Student: The target is TsaE, a tRNA threonylcarbamoyladenosine biosynthesis protein from Gammaproteobacteria: MKSILVNDEEQMYQFAKEYAQQLKPGQIIYLYGDLGAGKTTFVKGILKALGYTGNVKSPTYTLVESYEFDKFDIYHFDLYRLADPEELEWIGARDYFNQKDICFIEWPEKGKGFLPLNTTKVHIKYLAQGRQVDFY

The starting design is a 93-residue minibinder: QLVNPFEGAGSGIYLFEFPSGMRVYVMLPASRAKLKEKRAQELKKRLVEYMQELAENKDDFEKAAELLKKIAEVAKELSEEIGAEVRVLVRFN

Structure prediction before any mutation:
């Protein structure tokens, strides 16, 4: 497990830029942290580092947002509103887990039993000042 | 009625929650920007209008069945418009 301190949004973007350089085809990243901790900001940083120029929004009514790149897609799941993990099967979420595309999953505990198990993890914790980011 | 931002939405999976407890999942496939064209936006707007009407009439079996058929027809027309399958799943509480 590695840990860093992030004091503001700019430092979160710098961490995301460094993290993006380590991304692997088919990687599934679980994002942990309380509401507002910086999970979506981290994903924005990843997308910006990979050259995405559009707006990135927290999908409060969106379960999965897709971002198309030349060689792969990035899928951003926000499972906060998921009522039942079985819903992931109903909506065909398994089709997003493949050997090419990359998934970032916020609130993965909401989907327990229906998400991939071989994942890397990023956990963003509030501190008195700033955030601690654990990644493993 | 509020303006529905969904009519401008790109590919993804969208969840609509209604006060009745009804939940609707709309799966919009990759479309190479066809989802942003005017006709596709009109169809997405119509889809939401039928969802809202369905939520308001969920206890009227005949009306709800009619509205579910209309939702399926709009999803099919939207699928044809963008050249890829749009899926809609409705869950009553």
């Amino acid at each position: 497990m590695k840990s860093i301190l992030v004091n503001d949004e700019e430092q979160m973007y710098q961490f995301a830029k460094e993290y993006a350089q380590q991304l692997k085809p088919g990687q599934i990243i679980y994002l942990y942290g309380d509401l507002g901790a910086g999970k979506t900001t981290f994903v924005k940083g990843i997308l910006k580092a990979l050259g995405y120029t559009g707006n990135v929004k927290s999908p409060t009514y969106t379960l999965v947002e897709s971002y198309e790149f030349d060689k792969f897609d990035i899928y951003h799941f926000d499972l906060y509103r998921l009522a039942d993990p079985e819903e992931l099967e109903w909506i065909g979420a398994r089709d997003y887990f493949n050997q090419k595309d990359i998934c970032f999953i916020e609130w993965p505990e909401k989907g327990k039993g229906f998400l991939p198990l071989n994942t890397t993890k990023v956990h963003i914790k509030y501190l008195a000042q700033g955030r601690q980011v654990d990644f493993y | 009625q509020l303006v529905n931002p969904f009519e401008g939405a790109g590919s993804g999976i969208y969840l609509f929650e209604f006060p009745s407890g009804m939940r609707v999942y709309v799966m919009l496939p990759a479309s190479r920007a066809k989802l942003k064209e005017k006709r596709a936006q009109e169809l997405k707007k119509r889809l939401v209008e039928y969802m809202q009407e369905l939520a308001e009439n969920k206890d009227d079996f005949e009306k709800a069945a009619e509205l579910l058929k209309k939702i399926a027809e709009v999803a099919k027309e939207l699928s044809e418009e963008i050249g890829a399958e749009v899926r809609v799943l409705v869950r009553f509480n």

Where do they meet?

Tutor: The binder's first strand pairs with the backbone of target Tyr61, Leu63 and Val64. Its sheet covers the target's hydrophobic Leu63, Trp90, Ile91 and Tyr96, beside the charged Arg81 and Glu87. All structures and outcomes here are computed, with no experimental confirmation.

Student: I'm tempted to drop the candidate with aspartate in place of Ile13 and lysine in place of Leu89. Would I miss a better binder?

Tutor: No, predicted binding declines sharply. Binder Ile13 nestles against target Leu63, Val64, Ile91 and Tyr96, and Leu89 against target Trp90. The candidate has no reliable placement, plausibly because both mutations put charges on greasy surfaces.

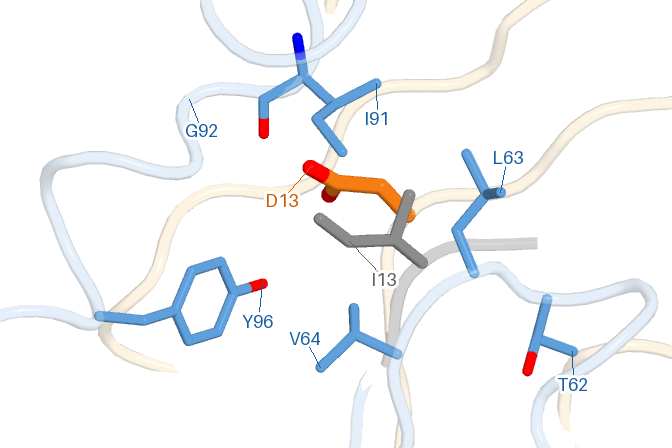
Aspartate (orange) in place of Ile13 (gray), with target residues including Leu63, Val64, Ile91 and Tyr96 (blue). Dashes in these pictures mark polar contacts in a single prediction; a bond that most other predictions lack is treated as absent in the text.

Student: Would phenylalanine in place of Tyr25 disrupt binding?

Tutor: No, it enhances predicted binding, and this becomes the parent, the design we build on. The second-strand ring loses its hydrogen bond to target Glu87 but still lies against Leu63, Glu87 and Ile91. Perhaps burying the hydroxyl costs more than that bond repays.

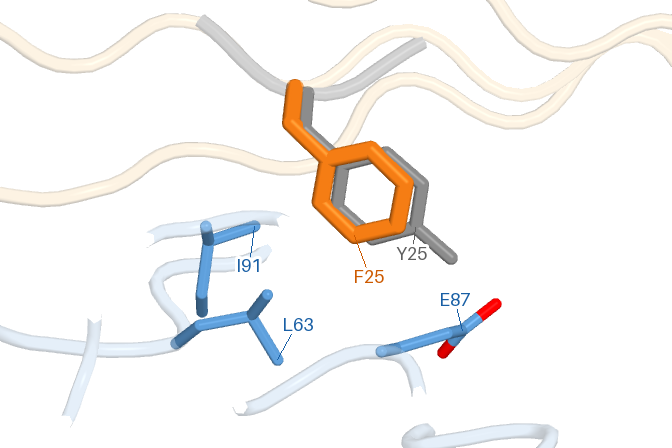
Phenylalanine in place of Tyr25, with target Leu63, Glu87 and Ile91.

Student: How do tyrosines in place of Phe25 and Arg32 affect affinity?

Tutor: Predicted affinity decreases greatly, and no convincing complex forms. Reverting position 25 alone would restore the starting design, which docks, so suspicion falls on Tyr32. The original loop arginine only grazes target Glu68, which explains little.

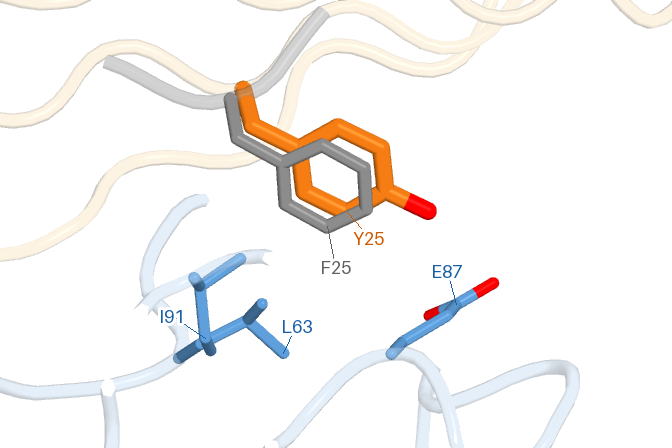
Tyrosine in place of Phe25, with target Leu63, Glu87 and Ile91.

Student: Does threonine in place of Phe16 hurt or help?

Tutor: Neither, as modelled, so the parent stays. This first-strand residue trades a faint contact with target Thr60 for one with Tyr61. The binder shifts, adding contacts with target Glu65, Ser66 and Asp73 for no net benefit.

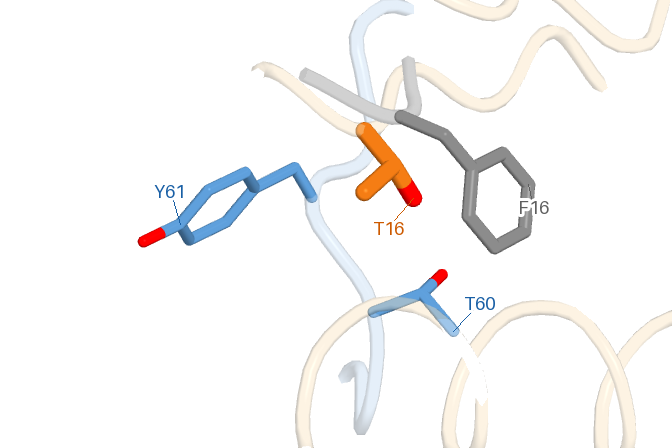
Threonine in place of Phe16, with target Thr60 and Tyr61.

Student: Do phenylalanine in place of Asn4 and methionine in place of Ile13 improve complementarity?

Tutor: No, predicted binding worsens. Loop position 4 gains a contact with target Lys57, while Met13 keeps isoleucine's partners. A flexible methionine may brace the strand less well, but either mutation could be responsible.

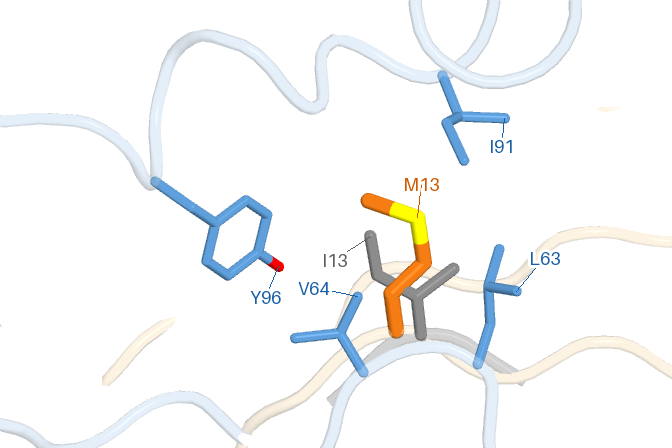
Methionine in place of Ile13, with target Leu63, Val64, Ile91 and Tyr96.

Student: Would I miss a better binder by dropping tryptophan in place of Asn4, again with methionine in place of Ile13?

Tutor: No, expected binding falls far below the parent's, with no dependable pose. Only position 4 differs from the previous candidate, suggesting that the larger ring fits poorly, at least alongside Met13.

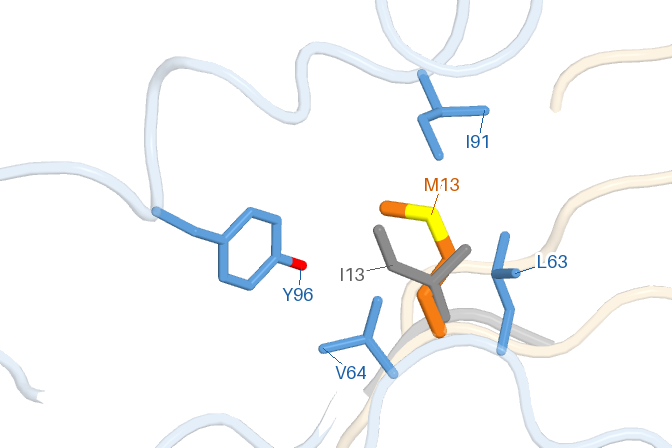
Methionine in place of Ile13 in this candidate, with target Leu63, Val64, Ile91 and Tyr96.

Student: Would methionine in place of Leu89 disrupt binding?

Tutor: No, modelled binding looks undisturbed. Both side chains reach from the third strand to target Trp90, which seems to accept either hydrophobic partner. The parent keeps leucine.

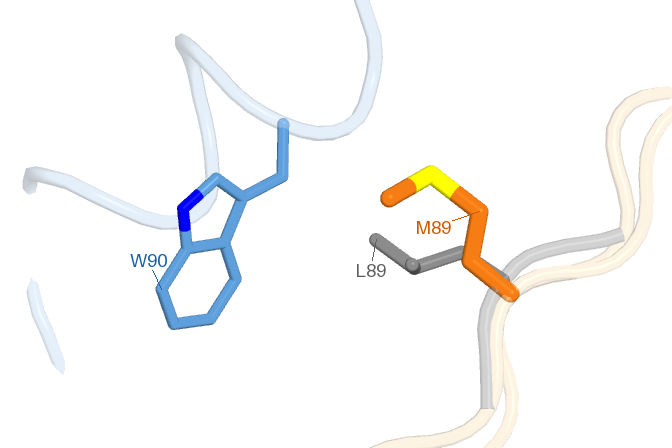
Methionine in place of Leu89, with target Trp90.

Student: Evaluate the effect of glutamate in place of Arg23.

Tutor: Computed affinity decreases steeply. From the second strand, Arg23 forms a salt bridge with target Glu87 and a hydrogen bond to the backbone of target Arg81. Glutamate can replace neither and should repel Glu87, which may be why the candidate finds no clear placement.

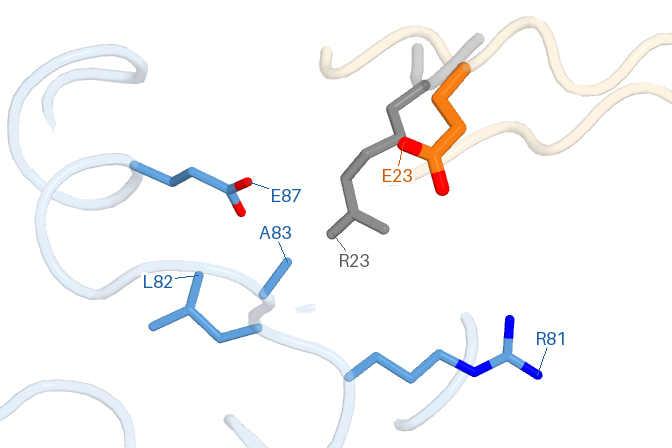
Glutamate in place of Arg23, with target Arg81, Ala83 and Glu87.

Student: Say whether serine in place of Tyr14 with histidine in place of Arg23 hurts or helps.

Tutor: It hurts badly in the prediction, leaving the pose uncertain. Serine lacks the ring that rests on target Thr62, and histidine, short and mostly neutral, probably cannot bridge target Arg81 and Glu87. Their effects can't be separated.

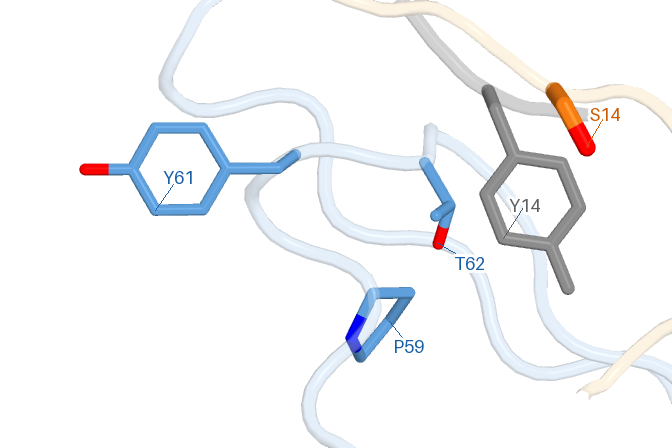
Serine in place of Tyr14, with target Pro59, Tyr61 and Thr62.

Student: Does histidine in place of Arg32 improve complementarity?

Tutor: No, predicted binding is essentially unchanged, and arginine stays. Where arginine skims target Glu68, histidine sits against Ser66 and Glu68 and hydrogen-bonds to Ser66's backbone. Extra contacts need not mean a better design.

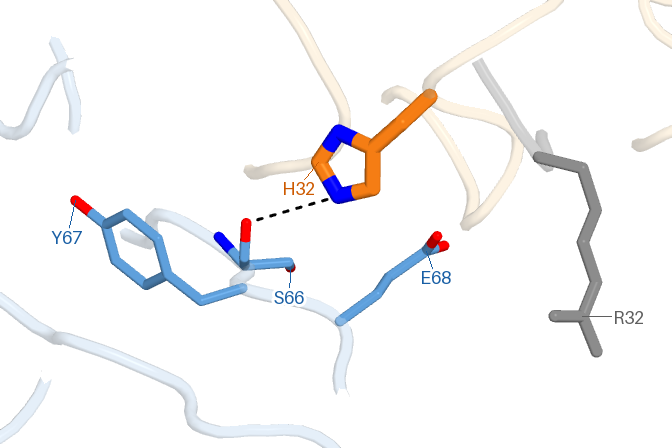
Histidine in place of Arg32, with the old binder overlaid on the new pose beside target Ser66, Tyr67 and Glu68.

Student: I'm tempted to drop threonine in place of Ala30 with alanine in place of Ser31. Would I be missing something?

Tutor: Yes, keep it; it is predicted to bind better and becomes the parent. Both loop positions lose their contacts with target Glu68, while binder Asn4 settles against target Lys57. Those changes don't clearly explain the gain.

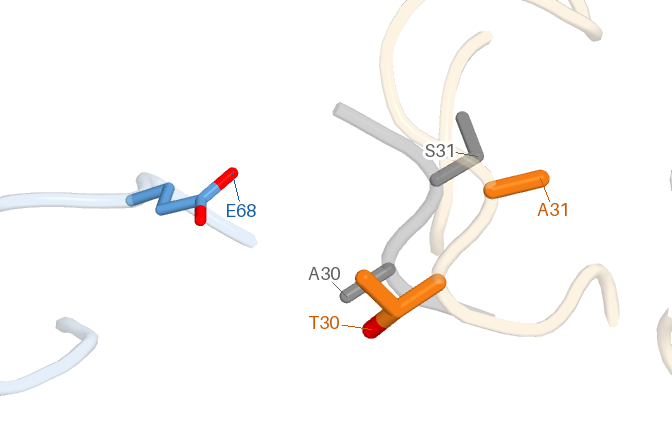
Threonine in place of Ala30 and alanine in place of Ser31, with target Glu68.

Student: Would tryptophan in place of Gly12 and lysine in place of Arg91 disrupt binding?

Tutor: Yes, predicted binding is severely disrupted, with no credible pose. Binder Gly12 lightly touches target Val64 and Ser66, where tryptophan may crowd the paired strands. Binder Arg91 lies on target Trp90 and forms a salt bridge with Glu87; lysine keeps the charge but lacks arginine's flat end. Either could matter.

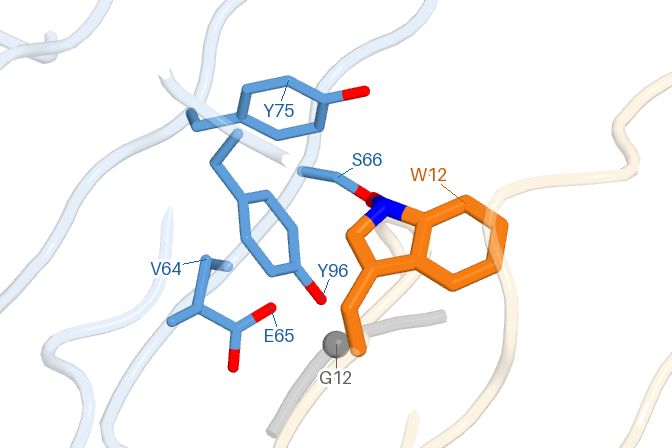
Tryptophan in place of Gly12, with target Val64, Ser66, Tyr75 and Tyr96.

Student: What do leucine in place of Ile13 and methionine in place of Arg23 do to affinity?

Tutor: Expected affinity drops greatly, and the docking becomes unreliable. Methionine cannot supply arginine's polar bonds to target Arg81 and Glu87. Leucine may also fit differently against target Leu63 and Ile91, but its share is unknown.

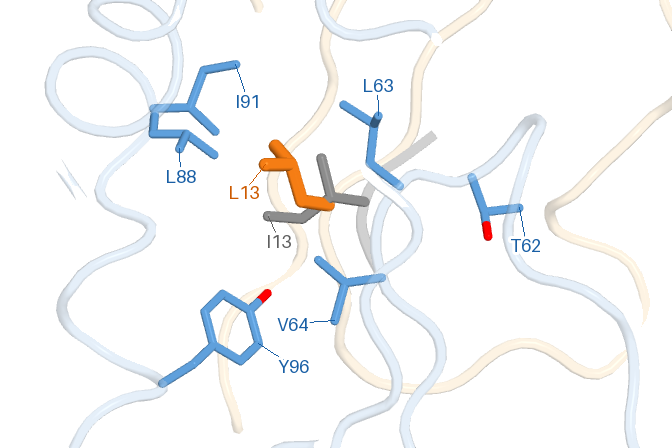
Leucine in place of Ile13, with target Leu63, Val64, Ile91 and Tyr96.

Student: Does leucine in place of Lys58 help or hurt?

Tutor: It hurts predicted binding. Neither residue at this loop position holds a target contact, so the effect is presumably indirect. Binder Pro5 gains target Tyr61, while binder Asn4 and Tyr14 lose target Lys57 and Pro59, respectively.

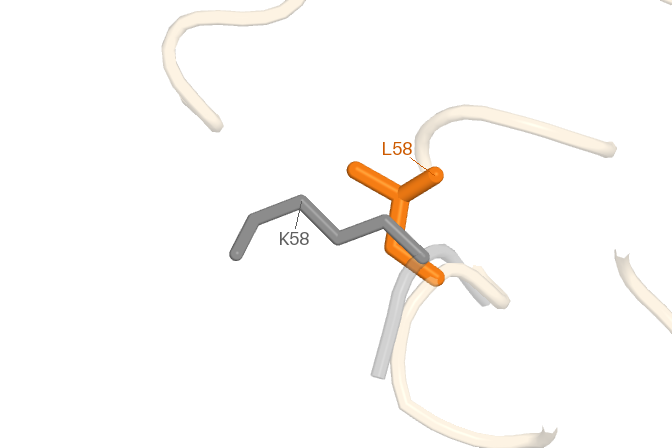
Leucine in place of Lys58, with no target residue near enough to draw.

Student: Do phenylalanine in place of Arg23 and tyrosine in place of Leu89 improve the fit?

Tutor: No, modelled binding is much worse, with no trustworthy pose. Phenylalanine offers no charge to target Glu87, and tyrosine adds bulk beside target Trp90. Losing Arg23 is the likelier cause, since every candidate lacking it fares similarly.

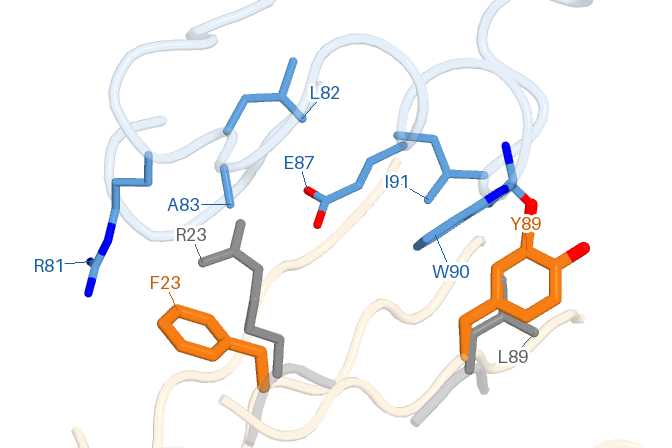
Phenylalanine in place of Arg23 and tyrosine in place of Leu89, with target Arg81, Glu87 and Trp90.

Student: Would dropping isoleucine in place of Glu17 with tryptophan in place of Leu35 mean missing a better binder?

Tutor: Yes, it is predicted to bind far better, and both mutations are kept. Glu17 only brushes target Arg81 in the parent, whereas Ile17 presses against it, perhaps along its hydrocarbon stem. Loop position 35, previously without a steady partner, just reaches target Glu68.

Elsewhere, binder Ala55 meets target Tyr61, and binder Arg32 gains a salt bridge with target Asp73, though it nears the like-charged Lys100. Binder Asn4 and Tyr14 lose contacts. Neither mutation can take sole credit.

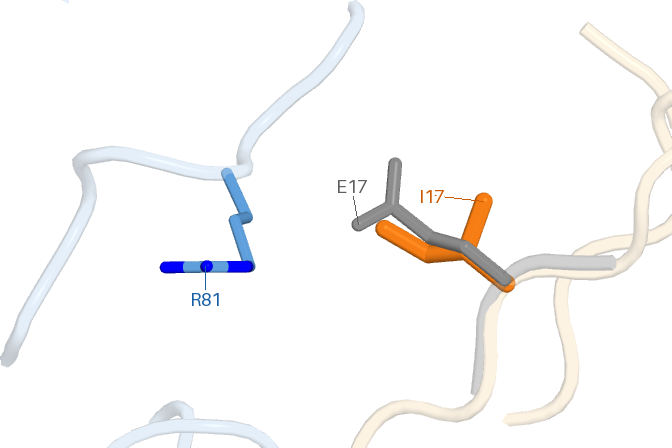
Isoleucine in place of Glu17, with target Arg81.

Student: Which design comes out best overall?

Tutor: That one, carrying Ile17, Phe25, Thr30, Ala31 and Trp35. Its interface is confidently modelled, and its predicted binding far exceeds the starting design's. Its sequence is: QLVNPFEGAGSGIYLFIFPSGMRVFVMLPTARAKWKEKRAQELKKRLVEYMQELAENKDDFEKAAELLKKIAEVAKELSEEIGAEVRVLVRFN

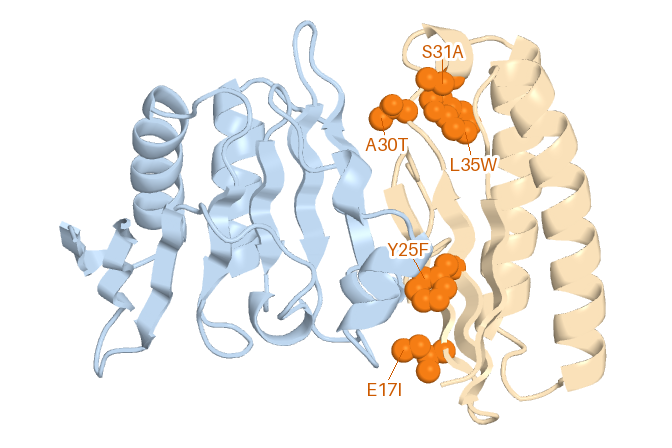
The final complex, with the target pale blue, the binder pale orange and the mutated side chains as orange spheres.

Student: So what does this target want from a binder?

Tutor: The predictions favor a strand pairing through binder Ile13 and Leu15 with target Tyr61, Leu63 and Val64. They favor hydrophobic cover around target Ile91 from binder Ile13, Phe25 and Met27, and arginine at 23 to link target Arg81 and Glu87. Near target Trp90, binder Arg91 stays, and either leucine or methionine suits position 89. Ile17 with Trp35, and Thr30 with Ala31, are supported only as pairs.

They argue most consistently against replacing Arg23. With less certainty, because those mutations come in combinations, they also disfavor charges at binder positions 13 and 89, tryptophan at 4 or 12, and tyrosine at 32.